User: My starting design is a 91-residue minibinder against the head-tail connector protein of Acinetobacter baumannii.

Target: MITLERAKLQCRVDHDDEDVLFLEWIAQADEEIAIDIDRKIISNESERTSDTDIVDCKKLDNARLIFIEYKYLS

Starting design: NDDENRNEFIISKEARKAFKKHPKAFKEVFKQIIIKILKYMIDNPDLGLKDVKITIEFDDDNKFHGKIFFYTKKGKLVKQKDFIVDVKDYQ

Predicted structure:
């Protein structure tokens, strides 16, 4: 799970003025990543319905941080 | 950056400026990075999260240069994936 503190560190933000935006981007990240790459992110292997489904894992945190910085730069 | 930073990525000043001018090309850079990281993660389950670095630069020919570096947990580079996004293709 990406924390607010880690998302702000990624974007080099040292104030609290945009905390609500960061929390919203953290909450949106998985769905928007899934849409952008045309894949589902599932919670565990038993939920798999397609070869292209991606099981959630901590390695997705790199993708989530990239998404958050993309939103911040936008 | 502190020692607990996951070494996620470095975006040059020129690339940061170019993102605002070329939002469609920037979206493609983002998608390429995500796809390449996820594919490598699937193929290499032992990779730790702090073992990936990304650089994004922008050149004088209006092209984004992305590089993704995959390291072992001990810091040895084991894979590099590079890509180019030309802004003219995503206007």
């Amino acid at each position: 799970m990406i924390t607010l503190e880690r998302a702000k560190l990624q974007c080099r933000v040292d104030h609290d003025d945009e905390d609500v935006l960061f929390l919203e981007w953290i909450a949106q990240a998985d769905e928007e990543i899934a849409i952008d790459i045309d894949r589902k992110i599932i919670s565990n292997e038993s939920e798999r319905t397609s070869d292209t489904d991606i099981v959630d894992c901590k390695k997705l945190d790199n993708a989530r941080l990239i998404f958050i910085e993309y939103k911040y730069l936008s | 950056n502190d020692d607990e930073n996951r070494n996620e990525f470095i975006i040059s000043k020129e690339a940061r400026k170019a993102f605002k001018k070329h939002p469609k090309a920037f979206k493609e850079v983002f998608k390429q990075i995500i796809i390449k990281i996820l594919k490598y993660m699937i193929d290499n389950p032992d990779l730790g999260l702090k073992d990936v670095k990304i650089t994004i630069e922008f050149d004088d020919d209006n092209k984004f240069h992305g590089k993704i570096f995959f390291y072992t947990k001990k810091g040895k580079l084991v894979k590099q994936k590079d890509f180019i996004v030309d802004v003219k293709d995503y206007q």

How does it sit?

Advisor: All structures and binding outcomes here come from a prediction model rather than from measurement. The binder's second helix lies across a largely hydrophobic, helical face of the target. Binder F26 meets target Y70 and L73, binder F30, I33 and I34 gather around target I66, and binder L38 and M41 reach target L60. From the binder's strands, F9 and I54 also touch target I66, while binder K27 forms a salt bridge with target D36.

User: What does F30L do?

Advisor: It is predicted to be deleterious, so the starting design remains the current lead. In the second helix, F30 rests against target I66, F67 and Y70. Leucine yields no reliable pose, so I can only infer that the broad ring is needed to cover this patch.

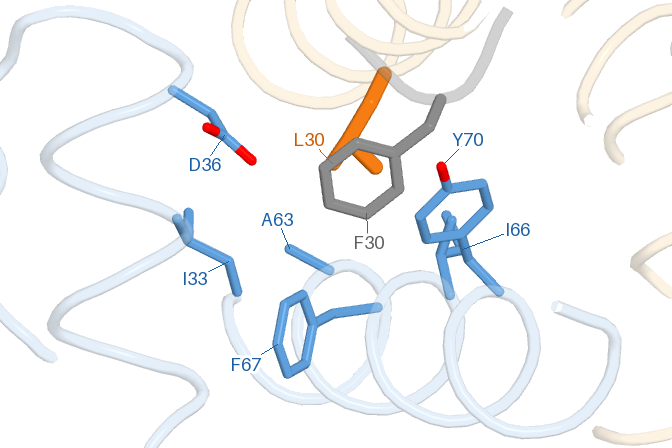
F30L is shown with the old side chain in gray, the new one in orange, and target residues including I66, F67 and Y70 in blue. Only one of the repeated predictions is pictured each time, with dashes for its possible hydrogen bonds; the description keeps to bonds found in a majority of the models.

User: And F26M, a turn earlier?

Advisor: This is predicted to be strongly beneficial and becomes the current lead. Methionine keeps the contacts with target Y70 and L73, where its flexibility may let the binder settle differently. Binder R6 now touches target L9 and binder N7 hydrogen-bonds to target Q10 and N62, while binder L49 leaves target D61.

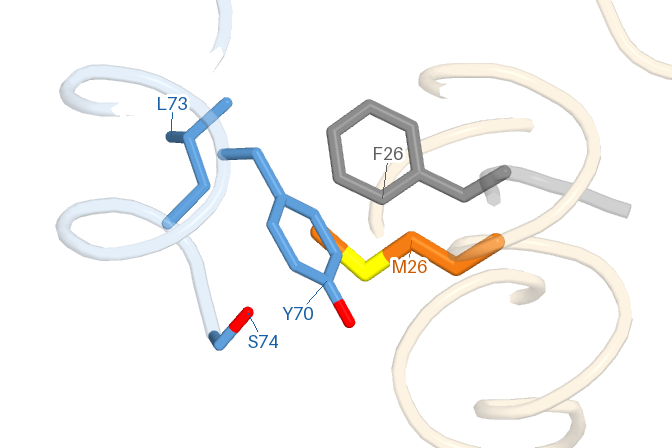
F26M is shown beside target Y70, L73 and S74.

User: What about F30V on that background?

Advisor: The prediction is strongly deleterious, and the change is dropped. The ring lies against target I66 and Y70, whereas the valine variant cannot be placed with confidence. Like leucine, valine probably offers too little surface.

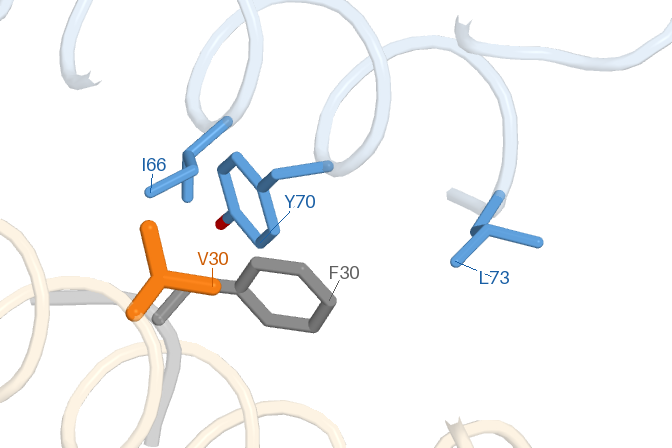
F30V appears with target I66, Y70 and L73.

User: How does L38V fare?

Advisor: It is predicted to be strongly beneficial and is carried forward. This second-helix position trades target L60 and A63 for target I37, while binder M41 gains target L60 and loses N62. A shorter hydrophobic side chain may let the helix seat more comfortably.

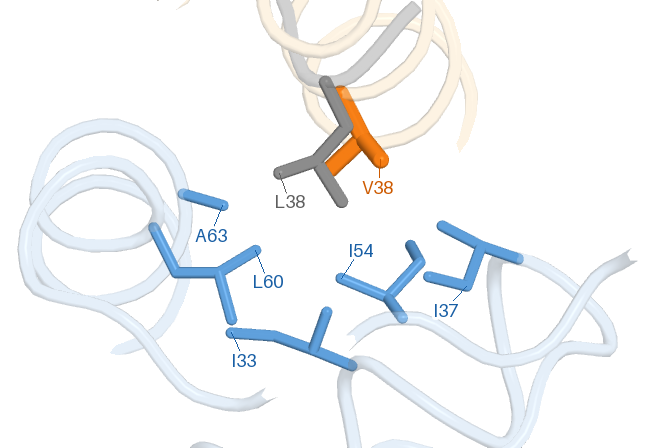
L38V is drawn among target I33, I37, I54, L60 and A63.

User: What happens with G48S?

Advisor: The predicted effect is neutral, so glycine stays. Neither residue makes a lasting target contact from this loop.

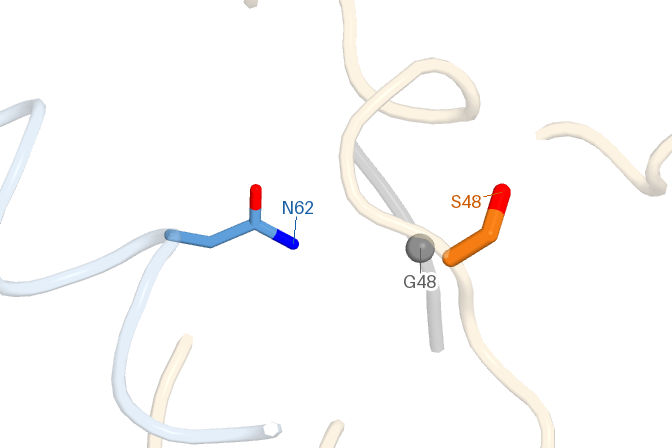
G48S is shown with target N62.

User: And I11F/K31H together?

Advisor: The pair is predicted to be deleterious and is set aside. In the first strand, phenylalanine firms up a marginal contact with target L73. In the second helix, histidine stays against target D36 and adds a hydrogen bond to it. However, binder K27 loses its salt bridge to that aspartate, and binder I34 loses target I33. Neither change can be blamed alone.

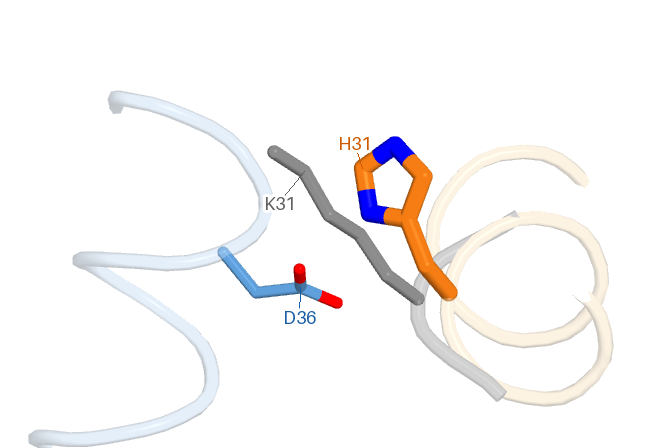
K31H is shown beside target D36.

User: What about K31Y alone?

Advisor: It is also predicted to be deleterious, so lysine stays. Tyrosine leans on target D36 as lysine does, but binder K27 again loses its salt bridge. A ring here may disturb that neighboring charge pair.

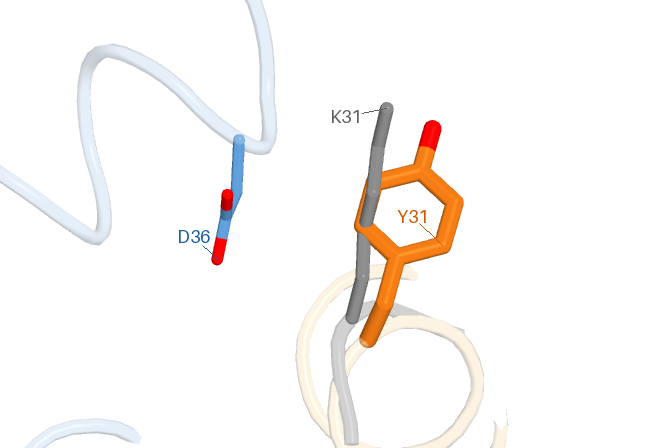
K31Y appears next to target D36.

User: What does L47P do?

Advisor: It comes out neutral in the prediction and is not kept. This loop leucine has no stable target contact in the current lead, and proline only grazes target K59.

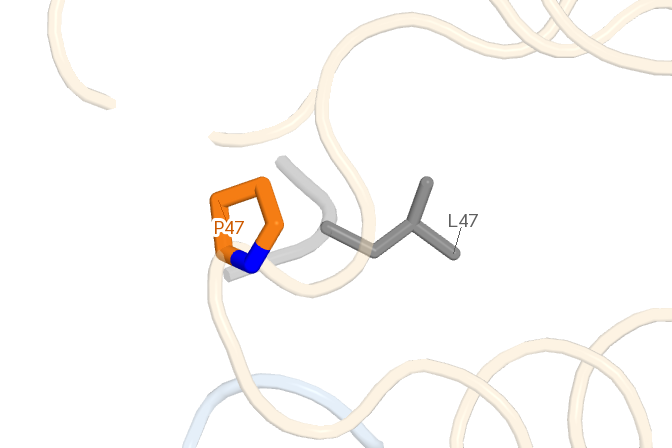
L47P is shown with the old binder laid onto the new pose and no target residue close enough to draw.

User: And I54M in the binder's second strand?

Advisor: A neutral result is predicted, leaving the current lead unchanged. Both side chains touch target I66, so either hydrophobic shape seems adequate.

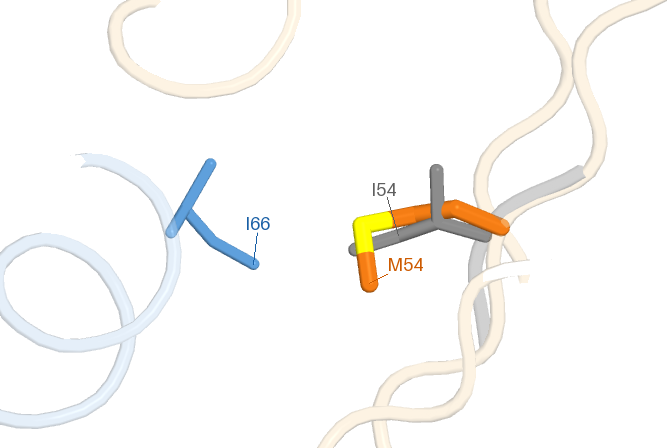
I54M is drawn with target I66.

User: How about R6F on the binder?

Advisor: This too is predicted to be neutral, and arginine stays. The first-strand position switches from target L9 to target R6, apparently exchanging one contact for another of similar worth.

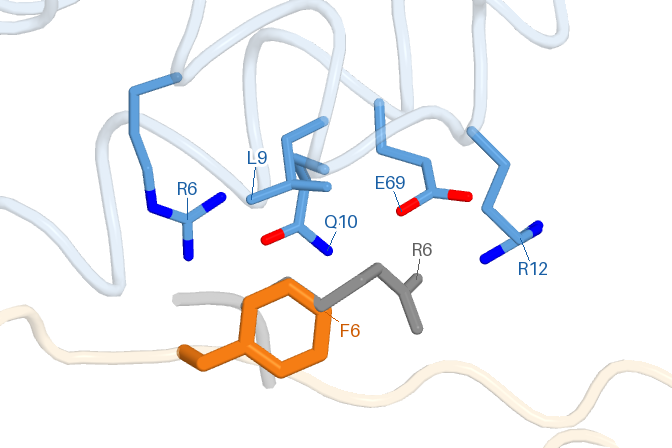
Binder R6F appears among target R6, L9, Q10, R12 and E69.

User: And F9I, along the same strand?

Advisor: It is predicted to be beneficial and joins the current lead. Isoleucine touches target I66 and E69 just as phenylalanine does, so the contacts do not explain the gain. One possibility is that its beta-branched side chain suits the strand.

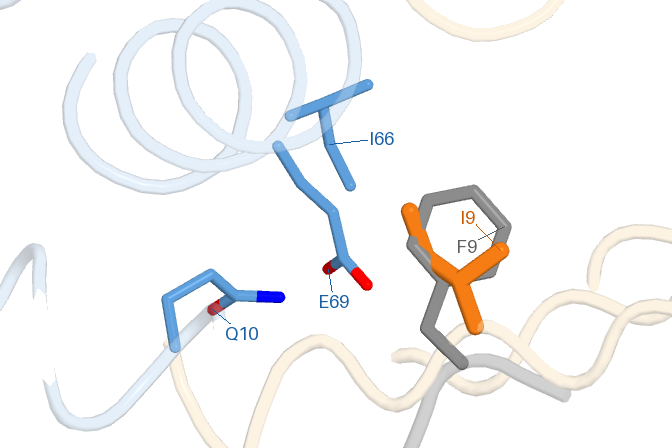
F9I is shown with target Q10, I66 and E69.

User: What does I34F do?

Advisor: A deleterious effect is predicted, so isoleucine is retained. Both residues reach target I66 and F67 from the second helix, but the ring meets target D36 in place of target I33. It may be too bulky for this hydrophobic spot, spilling toward a charged residue.

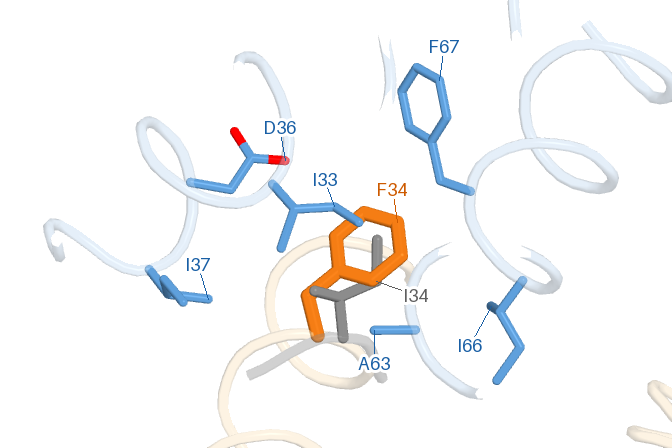
I34F is drawn among target residues including I33, D36, I66 and F67.

User: What about N7V/I37V?

Advisor: Together they are predicted to be beneficial, and both are carried forward. In the first strand, V7 keeps the backbone hydrogen bond to target Q10 and the contact with target I66, replacing a hydrogen bond to target N62 with packing against N62 and L65. In the second helix, V37 settles onto target I66, where isoleucine only brushes target N62, A63 and I66.

Binder E4 gains a salt bridge to target R6 and binder N5 a hydrogen bond to target N62, while binder P45 loses its backbone bond to target K59. Closer nonpolar packing may explain the gain, but neither change is tested alone.

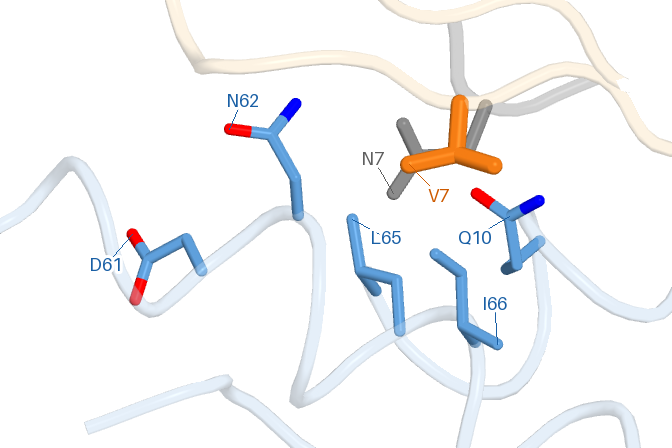
N7V is shown with target Q10, D61, N62, L65 and I66.

User: How does M26Q compare?

Advisor: It is predicted to be neutral, so methionine stays. Glutamine holds target Y70 but releases L73, which binder F30 picks up. Binder R16 also no longer sits near the like-charged target R12, and these shifts may offset the loss.

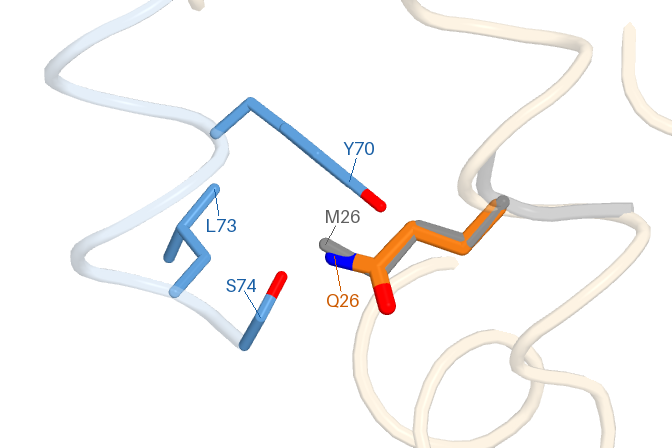
M26Q appears beside target Y70, L73 and S74.

User: And I11Y?

Advisor: The prediction is neutral, and the change is not kept. Isoleucine scarcely reaches target L73, whereas tyrosine lies against it and hydrogen-bonds to target E69. Binder I9 loses target I66, however, perhaps cancelling the gain.

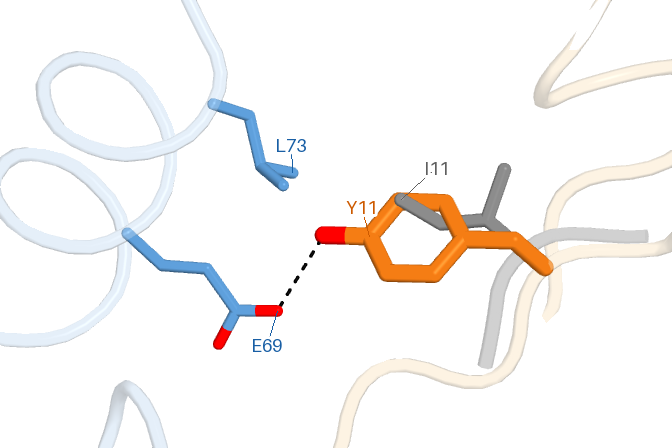
I11Y is drawn with target E69 and L73.

User: What happens with V7A?

Advisor: It is predicted to be neutral, and valine remains. Alanine gives up target N62 and L65 but keeps target I66 and the backbone bond to Q10, while binder I42 gains target L60. The backbone may matter more here than side-chain size.

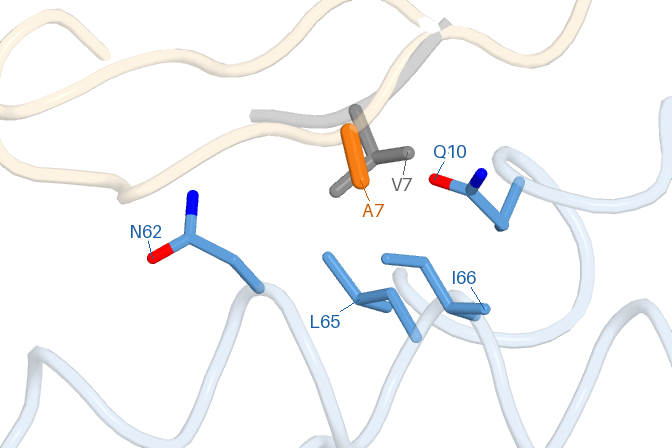
V7A is shown with target Q10, N62, L65 and I66.

User: What about E4Q?

Advisor: The expected effect is neutral, so glutamate stays. This loop position loses its salt bridge and only skims target R6, but binder N5 gains a backbone hydrogen bond to that arginine, possibly compensating.

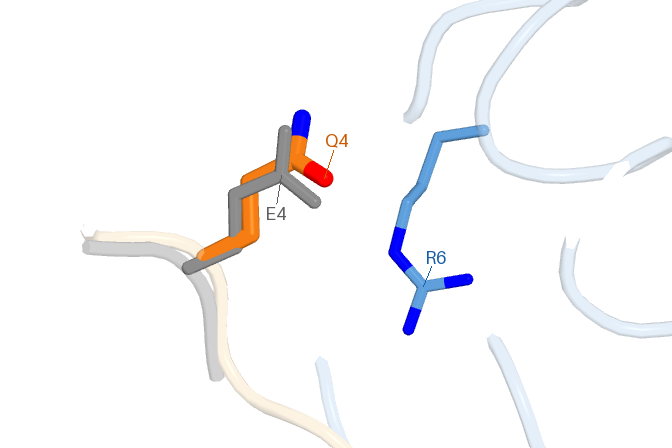
E4Q appears beside target R6.

User: And K31I?

Advisor: It is predicted to be neutral and is not adopted. Isoleucine touches target D36 as lysine does, and binder L49 gains a backbone hydrogen bond to target K59. A positive charge at position 31 seems dispensable in the current lead.

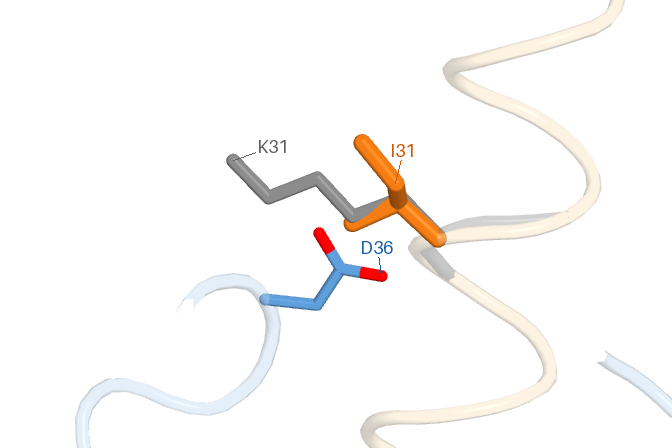
K31I is drawn next to target D36.

User: Which design is best overall?

Advisor: The variant carrying N7V/F9I/F26M/I37V/L38V is predicted to bind far better than the start, and its interface is modelled with confidence.

Final design: NDDENRVEIIISKEARKAFKKHPKAMKEVFKQIIIKVVKYMIDNPDLGLKDVKITIEFDDDNKFHGKIFFYTKKGKLVKQKDFIVDVKDYQ

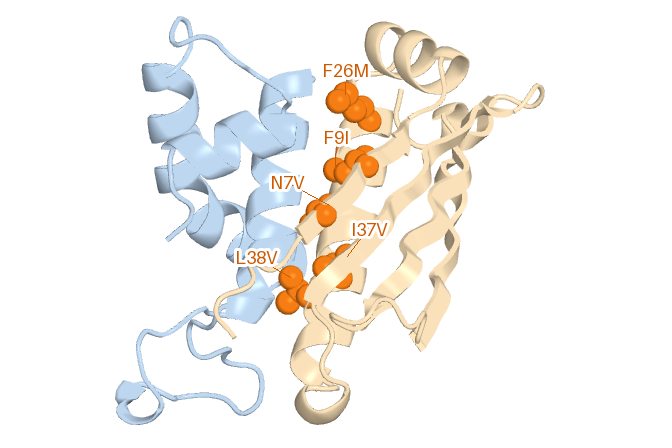
The final complex is shown with the target in pale blue, the binder in pale orange, and side chains that differ from the start as orange spheres.

User: What does this target want from a binder?

Advisor: The predictions favor hydrophobic cover over target I66, F67, Y70 and their neighbors, mostly from the binder's second helix. On that helix they prefer phenylalanine at 30, a flexible methionine or glutamine at 26, isoleucine at 34 and compact valine at 38. On the first strand they favor isoleucine at 9 and a small nonpolar residue at 7, with a backbone bond to target Q10, although the gain from valine at 7 is seen only alongside valine at 37.

The changes tried at binder 4, 6, 47, 48 and 54 make little predicted difference. What the predictions disfavor is a smaller aliphatic residue at 30, phenylalanine at 34, and a ring such as tyrosine at 31, beside target D36.